# Mutations in a minibinder designed against GrpE

The target is protein GrpE from an unclassified Planctomycetota bacterium.

Target sequence: MTHNEMTRPEIQRDTGPPEGPVVPSAQLAGAESRAEAETIKATPPCQEPSIGGLADLLAERDDLVRRLQRVSADYVNYQKRILRDIEQVREFANEDLIKALLPVLDDIDRALGAAEATLPPRDPLLLGLQLVRDKAVAALRQFGLEAIDSLSKPFDPDRHCAVEVDTSGESPPNTVVRETRKGYVLKSRTIRPAMVVVSAAVNANKPTATD

Starting binder: GLTFKEKKQIIKDFLKNIIKRLNLIIKAADDADDDDDDDDSESDVDLKKLKRIIKKIIELLEKLIKIN

Backbone model:
Amino acid sequence: MTHNEMTRPEIQRDTGPPEGPVVPSAQLAGAESRAEAETIKATPPCQEPSIGGLADLLAERDDLVRRLQRVSADYVNYQKRILRDIEQVREFANEDLIKALLPVLDDIDRALGAAEATLPPRDPLLLGLQLVRDKAVAALRQFGLEAIDSLSKPFDPDRHCAVEVDTSGESPPNTVVRETRKGYVLKSRTIRPAMVVVSAAVNANKPTATD
Amino acid sequence: GLTFKEKKQIIKDFLKNIIKRLNLIIKAADDADDDDDDDDSESDVDLKKLKRIIKKIIELLEKLIKIN
């Protein structure tokens, strides 16, 4: 009488009763059997599956499937959010270490300036220090660190911090005439603005400071 | 003033201070990452690369001081 059993995929060798604890070892495993047993305990006695009883069971199954599908989608969305959050935490940790290195780069630049001022142009210490500076910058560029090219550029408040105004009139107005500290960009975001001296505005016909 | 030897020594002493600061930065990074050593995941690979770069800079500076 179980014609459907014989037409199912290969593992449907169940000849068990249509109900009860000897549930057909149907494709759905024991979980289906236990759920039906629980339902039978709470349900009025309708032992023979009628068309209405079977339809109710199929509707319940379809509802459970929809609920599982929703939970699965929620779980996938949760996983995507967690991965995004982890990447964001990693980015901040790298940034802190890179920020701690910026004063070291400043000190290397200071040492290089001192060597250039006091040693011959071909001195091995000077040349070696230039090489170290270049290698350090190149290595950090792989993480997206770039020095801001400030000198002789128009002042940009997103990249520069003006700490002094040059009133000499030797440069076009609102132009960076000197860089007192390098600024840096990490992956398109300014992590430290350059400290710069900016030329005075066009209308610099102010009284002279020297009288 | 100062002889070339004295000027070089001043610069080398400054480089030694840079090396000290770099070592402190590595130590601080290691202390901040003081979870179990097995907690390192692929997400920490960039931090390990940064530490390796710092150690390379130290090596180059030490070599530069030693040669000169």
């Amino acid at each position: 009488m179980t014609h459907n059993e014989m037409t199912r995929p290969e593992i449907q060798r169940d000849t068990g009763p249509p109900e009860g604890p000897v549930v057909p070892s149907a494709q759905l495993a024991g979980a289906e059997s236990r759920a039906e047993a629980e339902t039978i305990k709470a349900t009025p006695p309708c032992q023979e599956p009628s068309i209405g009883g079977l339809a109710d069971l199929l509707a319940e199954r379809d509802d459970l499937v929809r609920r599982l599908q929703r939970v699965s989608a929620d779980y996938v969305n949760y996983q995507k959010r967690i991965l995004r959050d982890i990447e964001q935490v990693r980015e901040f940790a790298n940034e802190d270490l890179i920020k701690a290195l910026l004063p070291v780069l400043d000190d290397i630049d200071r040492a290089l300036g001192a060597a250039e001022a006091t040693l011959p142009p071909r001195d091995p210490l000077l040349l070696g220090l230039q090489l170290v500076r270049d290698k350090a910058v190149a290595a950090l560029r792989q993480f997206g660190l770039e020095a801001i090219d400030s000198l002789s550029k128009p002042f940009d408040p997103d990249r520069h911090c003006a700490v002094e105004v040059d009133t000499s009139g030797e440069s076009p107005p609102n132009t960076v005439v000197r860089e007192t500290r390098k600024g840096y960009v990490l992956k398109s975001r300014t992590i430290r603005p350059a400290m710069v001296v900016v030329s005075a505005a066009v209308n610099a016909n102010k009284p002279t400071a020297t009288d | 003033g100062l002889t070339f030897k004295e000027k070089k020594q001043i610069i080398k002493d400054f480089l030694k201070n840079i090396i000290k600061r770099l070592n402190l930065i590595i130590k601080a990074a290691d202390d901040a990452d003081d979870d179990d050593d097995d907690d390192d995941s692929e997400s920490d690979v960039d931090l390990k690369k940064l530490k390796r770069i710092i150690k390379k800079i130290i090596e180059l500076l030490e070599k530069l001081i030693k040669i000169n």

All structures and effects below come from comparing computed models, and none is measured.

(1) Binder mutations L15->F and L50->R change a leucine that grazes target A111, L125 and L129, and another that rests on target N94, L97, I98 and F143. The pair is predicted to be highly detrimental to binding, and no reliable complex emerges. Arginine's charge may be costly in a largely nonpolar site, although the two effects cannot be separated.

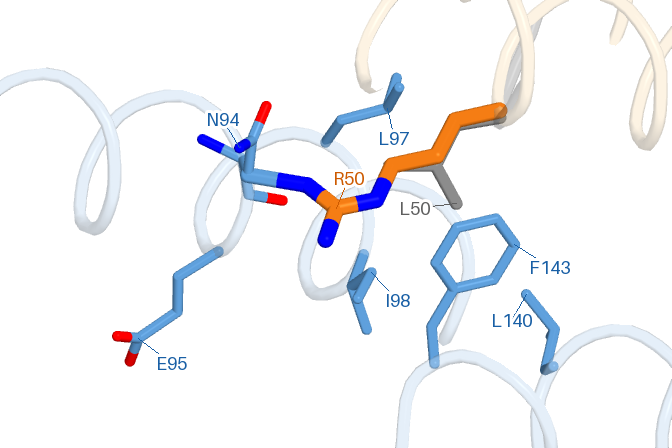
L50->R near target N94, L97, I98 and F143, with the old side chain gray, the new one orange and target residues blue. Each close-up shows one of several predicted models, with close polar atoms joined by dashes; a bond that most other predictions lack is treated as absent in the text.

(2) K7->N and K49->F replace lysines lying against target T118 and F143, respectively. The predicted result is a loss of binding. Both contacts persist, and N7 adds a hydrogen bond to the T118 backbone, so the contacts do not explain the decline.

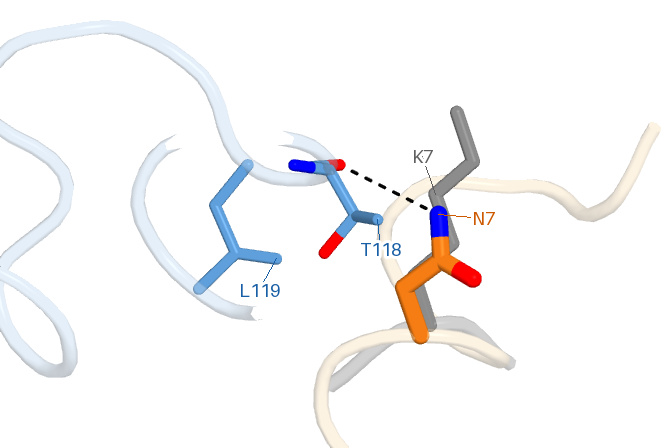
K7->N beside target T118 and L119.

(3) This mutant combines K8->I, I11->Y and N68->W. All three original residues touch target L125. K8 also meets L119 and forms a salt bridge with D123, I11 meets A115 and L119, and N68 touches P124 and hydrogen-bonds to the L125 backbone. The mutant probably binds far worse, and its placement is uncertain. Lost polar bonds and crowding by the rings are both plausible causes.

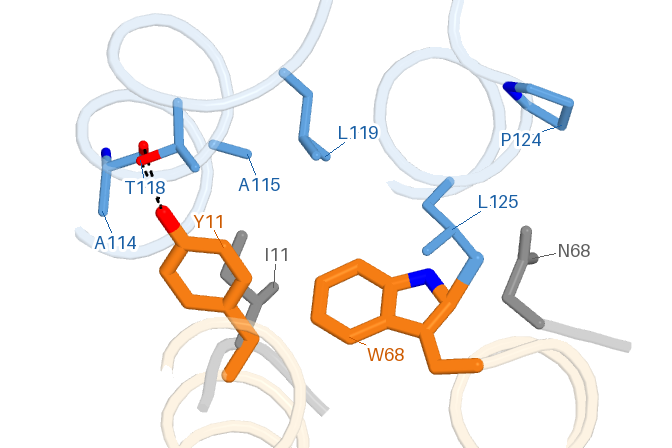
I11->Y and N68->W near target A115, L119, P124 and L125.

(4) F14->L, I57->V and N68->L alter the residues on target D107 and A111, on A136, and on P124 and L125, respectively. Following these mutations, the binder is expected to bind much more weakly, with no dependable pose. The smaller side chains at 14 and 57 may leave gaps, and leucine lacks asparagine's hydrogen-bonding amide.

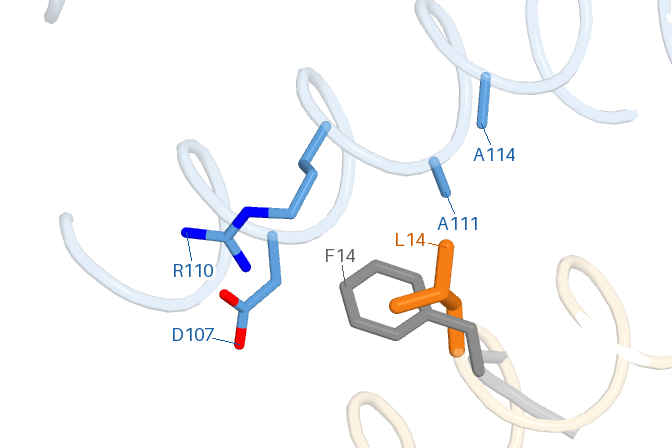
F14->L beside target D107, R110, A111 and A114.

(5) L22->K and L64->D replace a leucine on target V104 and another on target L125, G128 and L129. In the prediction, this looks like a far worse binder than the working design, which is still the starting sequence. The model cannot place it confidently, perhaps because charged groups must give up water to sit against these nonpolar surfaces.

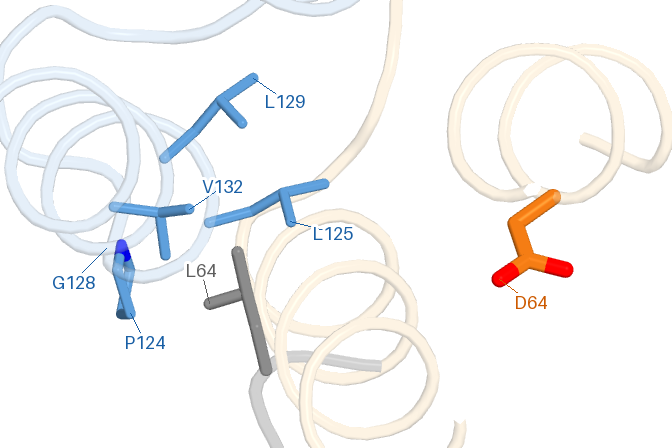
L64->D, laid onto the earlier design's pose, near target L125, G128 and L129.

(6) F4->W and I53->W enlarge the residues touching target P120 and target A139 and F143, respectively. Predicted affinity falls, and no trustworthy pose is found. Tryptophan may be too bulky at one or both sites.

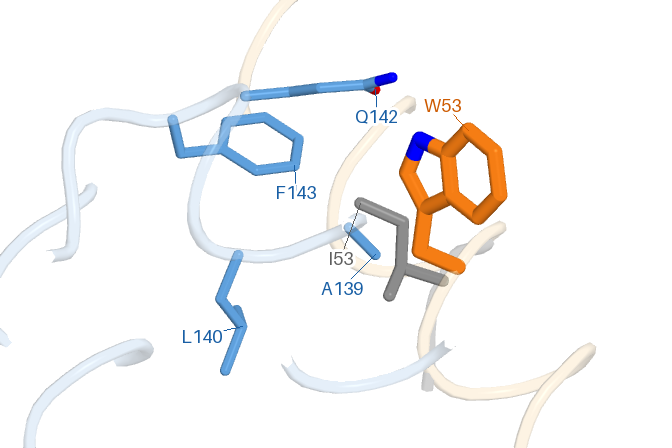
I53->W near target A139, L140 and F143.

(7) K8->R and N68->I change the salt-bridge partner of target D123 and the hydrogen-bond partner of the target L125 backbone. The combination is predicted to be very harmful, and the binding geometry is unresolved. Arginine keeps the positive charge, so suspicion falls on the missing amide at 68, though arginine's different shape could also matter.

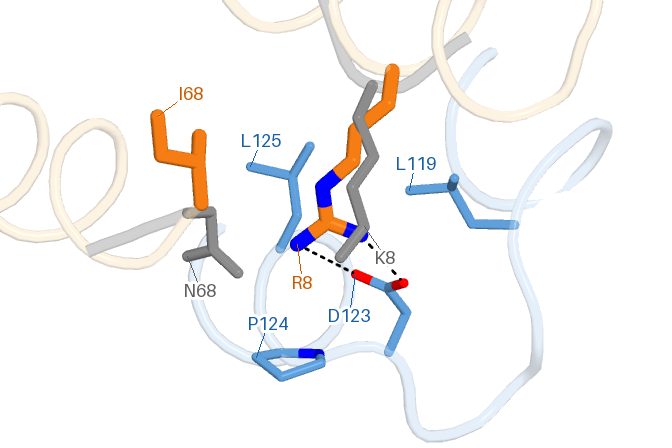
K8->R and N68->I near target L119, D123, P124 and L125.

(8) K8->V, A29->I and L60->Y replace the lysine paired with target D123, an alanine just reaching target L97, and a leucine against target K135. The computed effect on binding is a loss, without a credible pose. Valine cannot form the salt bridge, but either larger side chain might also contribute.

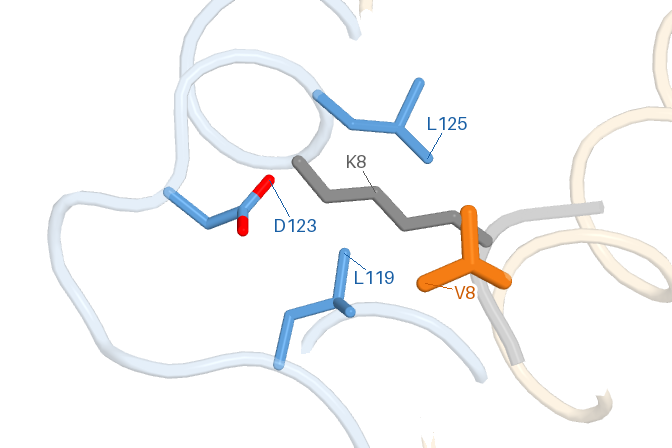
K8->V beside target L119, D123 and L125.

(9) F4->L and K7->F change the residues on target P120 and T118, respectively. This mutant probably binds about as well as the working design and is not kept. L4 shifts to target L119, and F7 spreads across A114, A115, T118 and L119, while binder I11 loses A115 and L119. The new packing appears to replace existing packing rather than add to it.

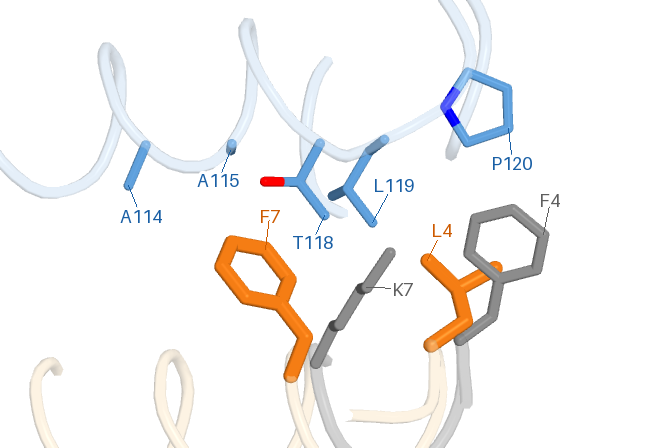
K7->F and F4->L near target A114, A115, T118, L119 and P120.

(10) A32->M lengthens a residue with no consistent target contact, and I57->L reshapes the one on target A136. With these mutations, the binder is predicted to bind more strongly, and it becomes the working design. M32 lightly touches target A93, and L57 stays on A136. Methionine's reach or leucine's fit and greater helix preference could be responsible.

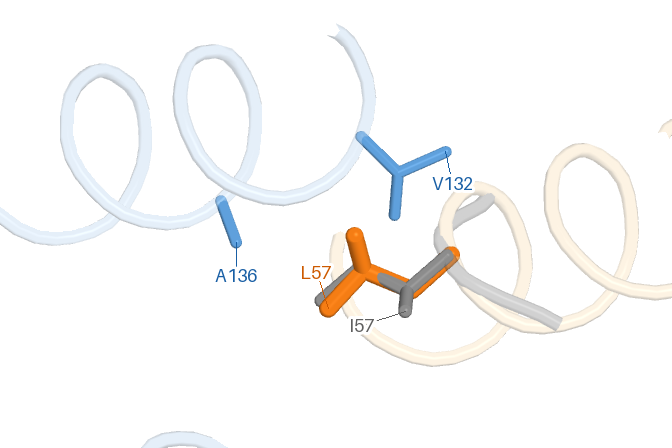
I57->L beside target V132 and A136.

(11) F4->L and K8->L replace the ring on target P120 and the lysine contacting target L119, D123 and L125. The mutant looks like a much poorer binder in the model, and its position is unreliable. F4->L was tolerated alongside K7->F, which tentatively points to the loss of lysine at 8.

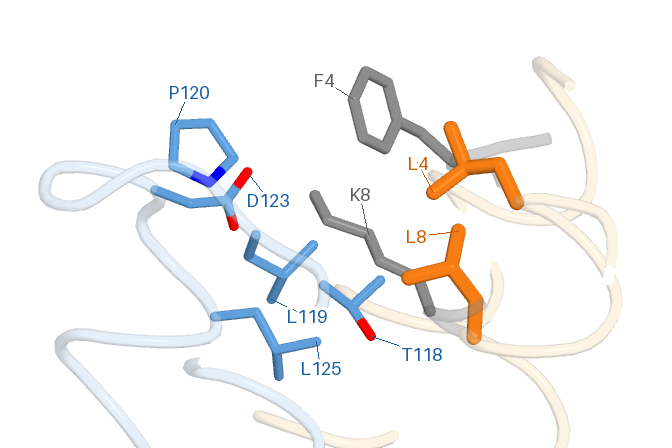
K8->L and F4->L near target L119, P120, D123 and L125.

(12) R21->Y replaces an arginine that lies on target V104 and forms a salt bridge with D107. L50->I reshapes the leucine on target N94, L97, I98 and F143. Computed affinity drops sharply, and no convincing complex forms. Tyrosine cannot pair charges with D107, and isoleucine, branching closer to the backbone, may fit the site poorly.

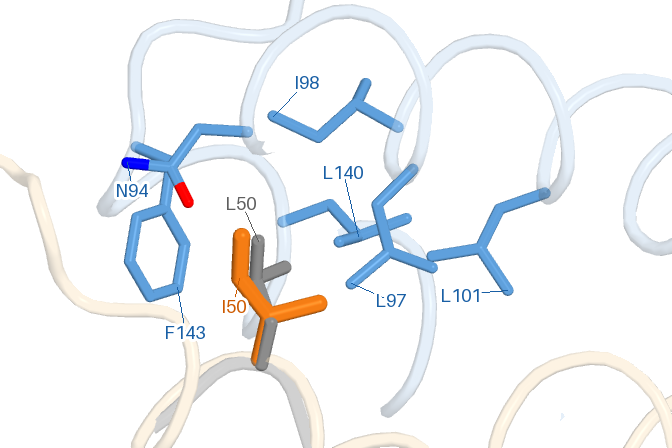
L50->I among target N94, L97, I98 and F143.

(13) K7->F, L57->Y and L64->E change the residues on target T118, on A136, and on L125, G128 and L129, respectively. The set is predicted to be strongly detrimental and yields no well-defined pose. As in mutant 5, an acid at 64 would face a nonpolar patch, and tyrosine may be oversized at 57.

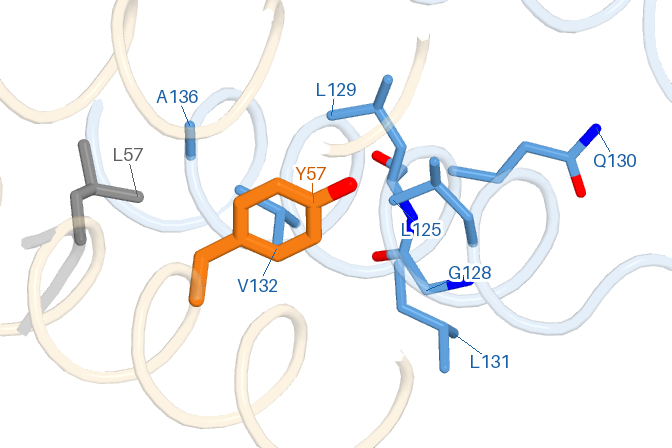
L57->Y, laid onto the earlier design's pose, near target L129, V132 and A136.

(14) K8->M replaces the lysine on target L119, D123 and L125, and M32->F replaces the methionine grazing target A93. The prediction is a large loss of binding. M8 keeps both leucine contacts but not the salt bridge, and F32 settles on A93. Binder F4 moves from target P120 to T118, I11 trades L119 and L125 for A114, and I25 gains L101. This suggests that the first helix shifts, possibly through losing its tie to D123.

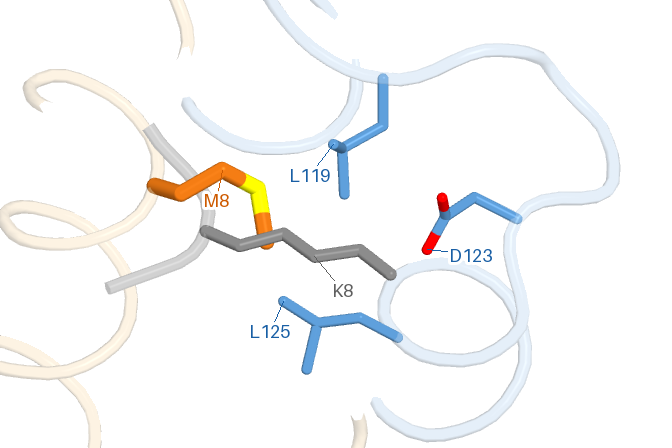
K8->M beside target L119, D123 and L125.

(15) F14->L, R21->F and L57->F alter the residues on target D107 and A111, on V104 and D107, and on A136, respectively. The mutant likely binds far worse. L14 retains only A111 and F21 only V104, while F57 reaches I108 and V132 as well as A136. The broken salt bridge with D107 may outweigh the extra packing, or the ring at 57 may crowd the interface.

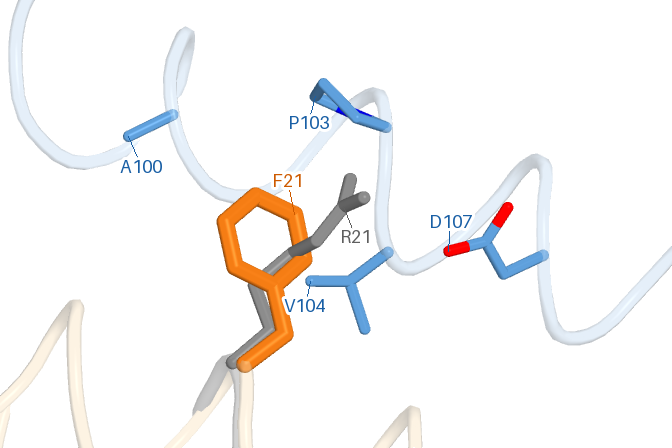
R21->F near target A100, P103, V104 and D107.

(16) R21->V shortens the arginine on target V104 and D107. S43->H replaces a serine that touches target R90 and hydrogen-bonds to E87 and, through a backbone bond, to N94. After these mutations, modelled binding is weaker. V21 scarcely reaches V104, H43 lies on A93, and binder I54 loses target L97. The missing polar bonds at both positions offer a likely explanation.

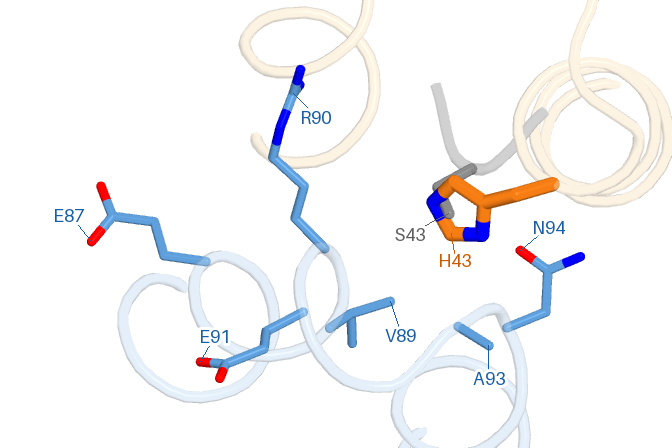
S43->H near target E87, R90, A93 and N94.

(17) F14->M, D44->E and I53->V change the ring on target D107 and A111, an aspartate brushing target R90, and the isoleucine on target A139 and F143. The mutant looks like a far better binder in the prediction and becomes the working design. M14 lies on R110 and A111, E44 has no lasting contact, and V53 keeps only A139. Binder I11 gains target A114 and I25 gains L101, while K8 loses L119. Flexible methionine and smaller valine may let the helices seat better, but no single mutation can be credited.

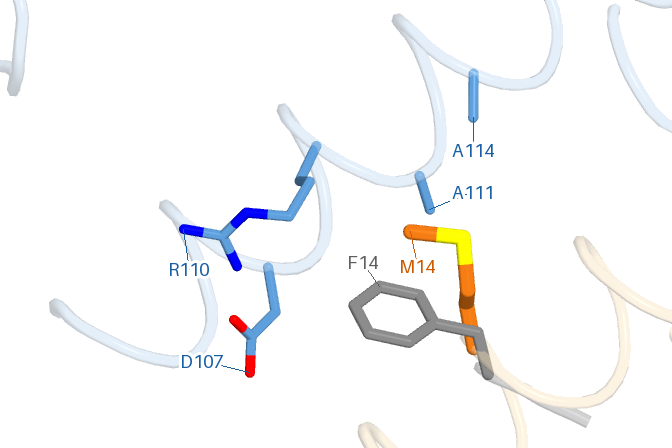
F14->M beside target D107, R110, A111 and A114.

The best design overall is mutant 17, which carries F14->M, A32->M, D44->E, I53->V and I57->L. It is predicted to bind far better than the starting design, with a confidently modelled interface.

Final binder: GLTFKEKKQIIKDMLKNIIKRLNLIIKAADDMDDDDDDDDSESEVDLKKLKRVIKKLIELLEKLIKIN

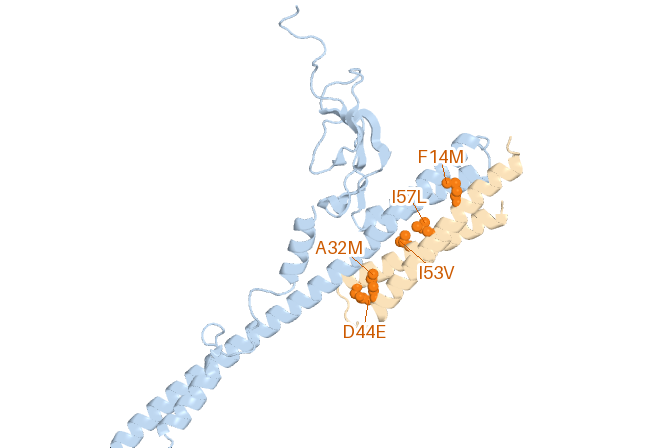
The final complex, with the target pale blue, the binder pale orange and side chains that differ from the start as orange spheres.

The predictions favor two binder helices laying aliphatic side chains along a mostly nonpolar target face. On the first, I11 covers target A114, A115 and L125, L15 meets L129, I18 meets I108, L22 meets V104, and I25 covers L97, A100 and L101. On the second, L50 and I54 cover target L97, I98, L101 and F143, while L61 and L64 cover L125, G128, L129 and V132. The best model also has methionine at 14 and 32, valine at 53 and leucine at 57.

The models also favor keeping binder K8 paired with target D123, R21 paired with D107, and N68 hydrogen-bonded to the L125 backbone. Every mutant altering one of these fares worse, though each carries other mutations too. The final model also pairs binder D39 with target R90.

With the same caveat, the predictions argue against charges at binder positions 22, 50 and 64, large rings at 11, 53 and 57, and trading a salt bridge for more nonpolar contact.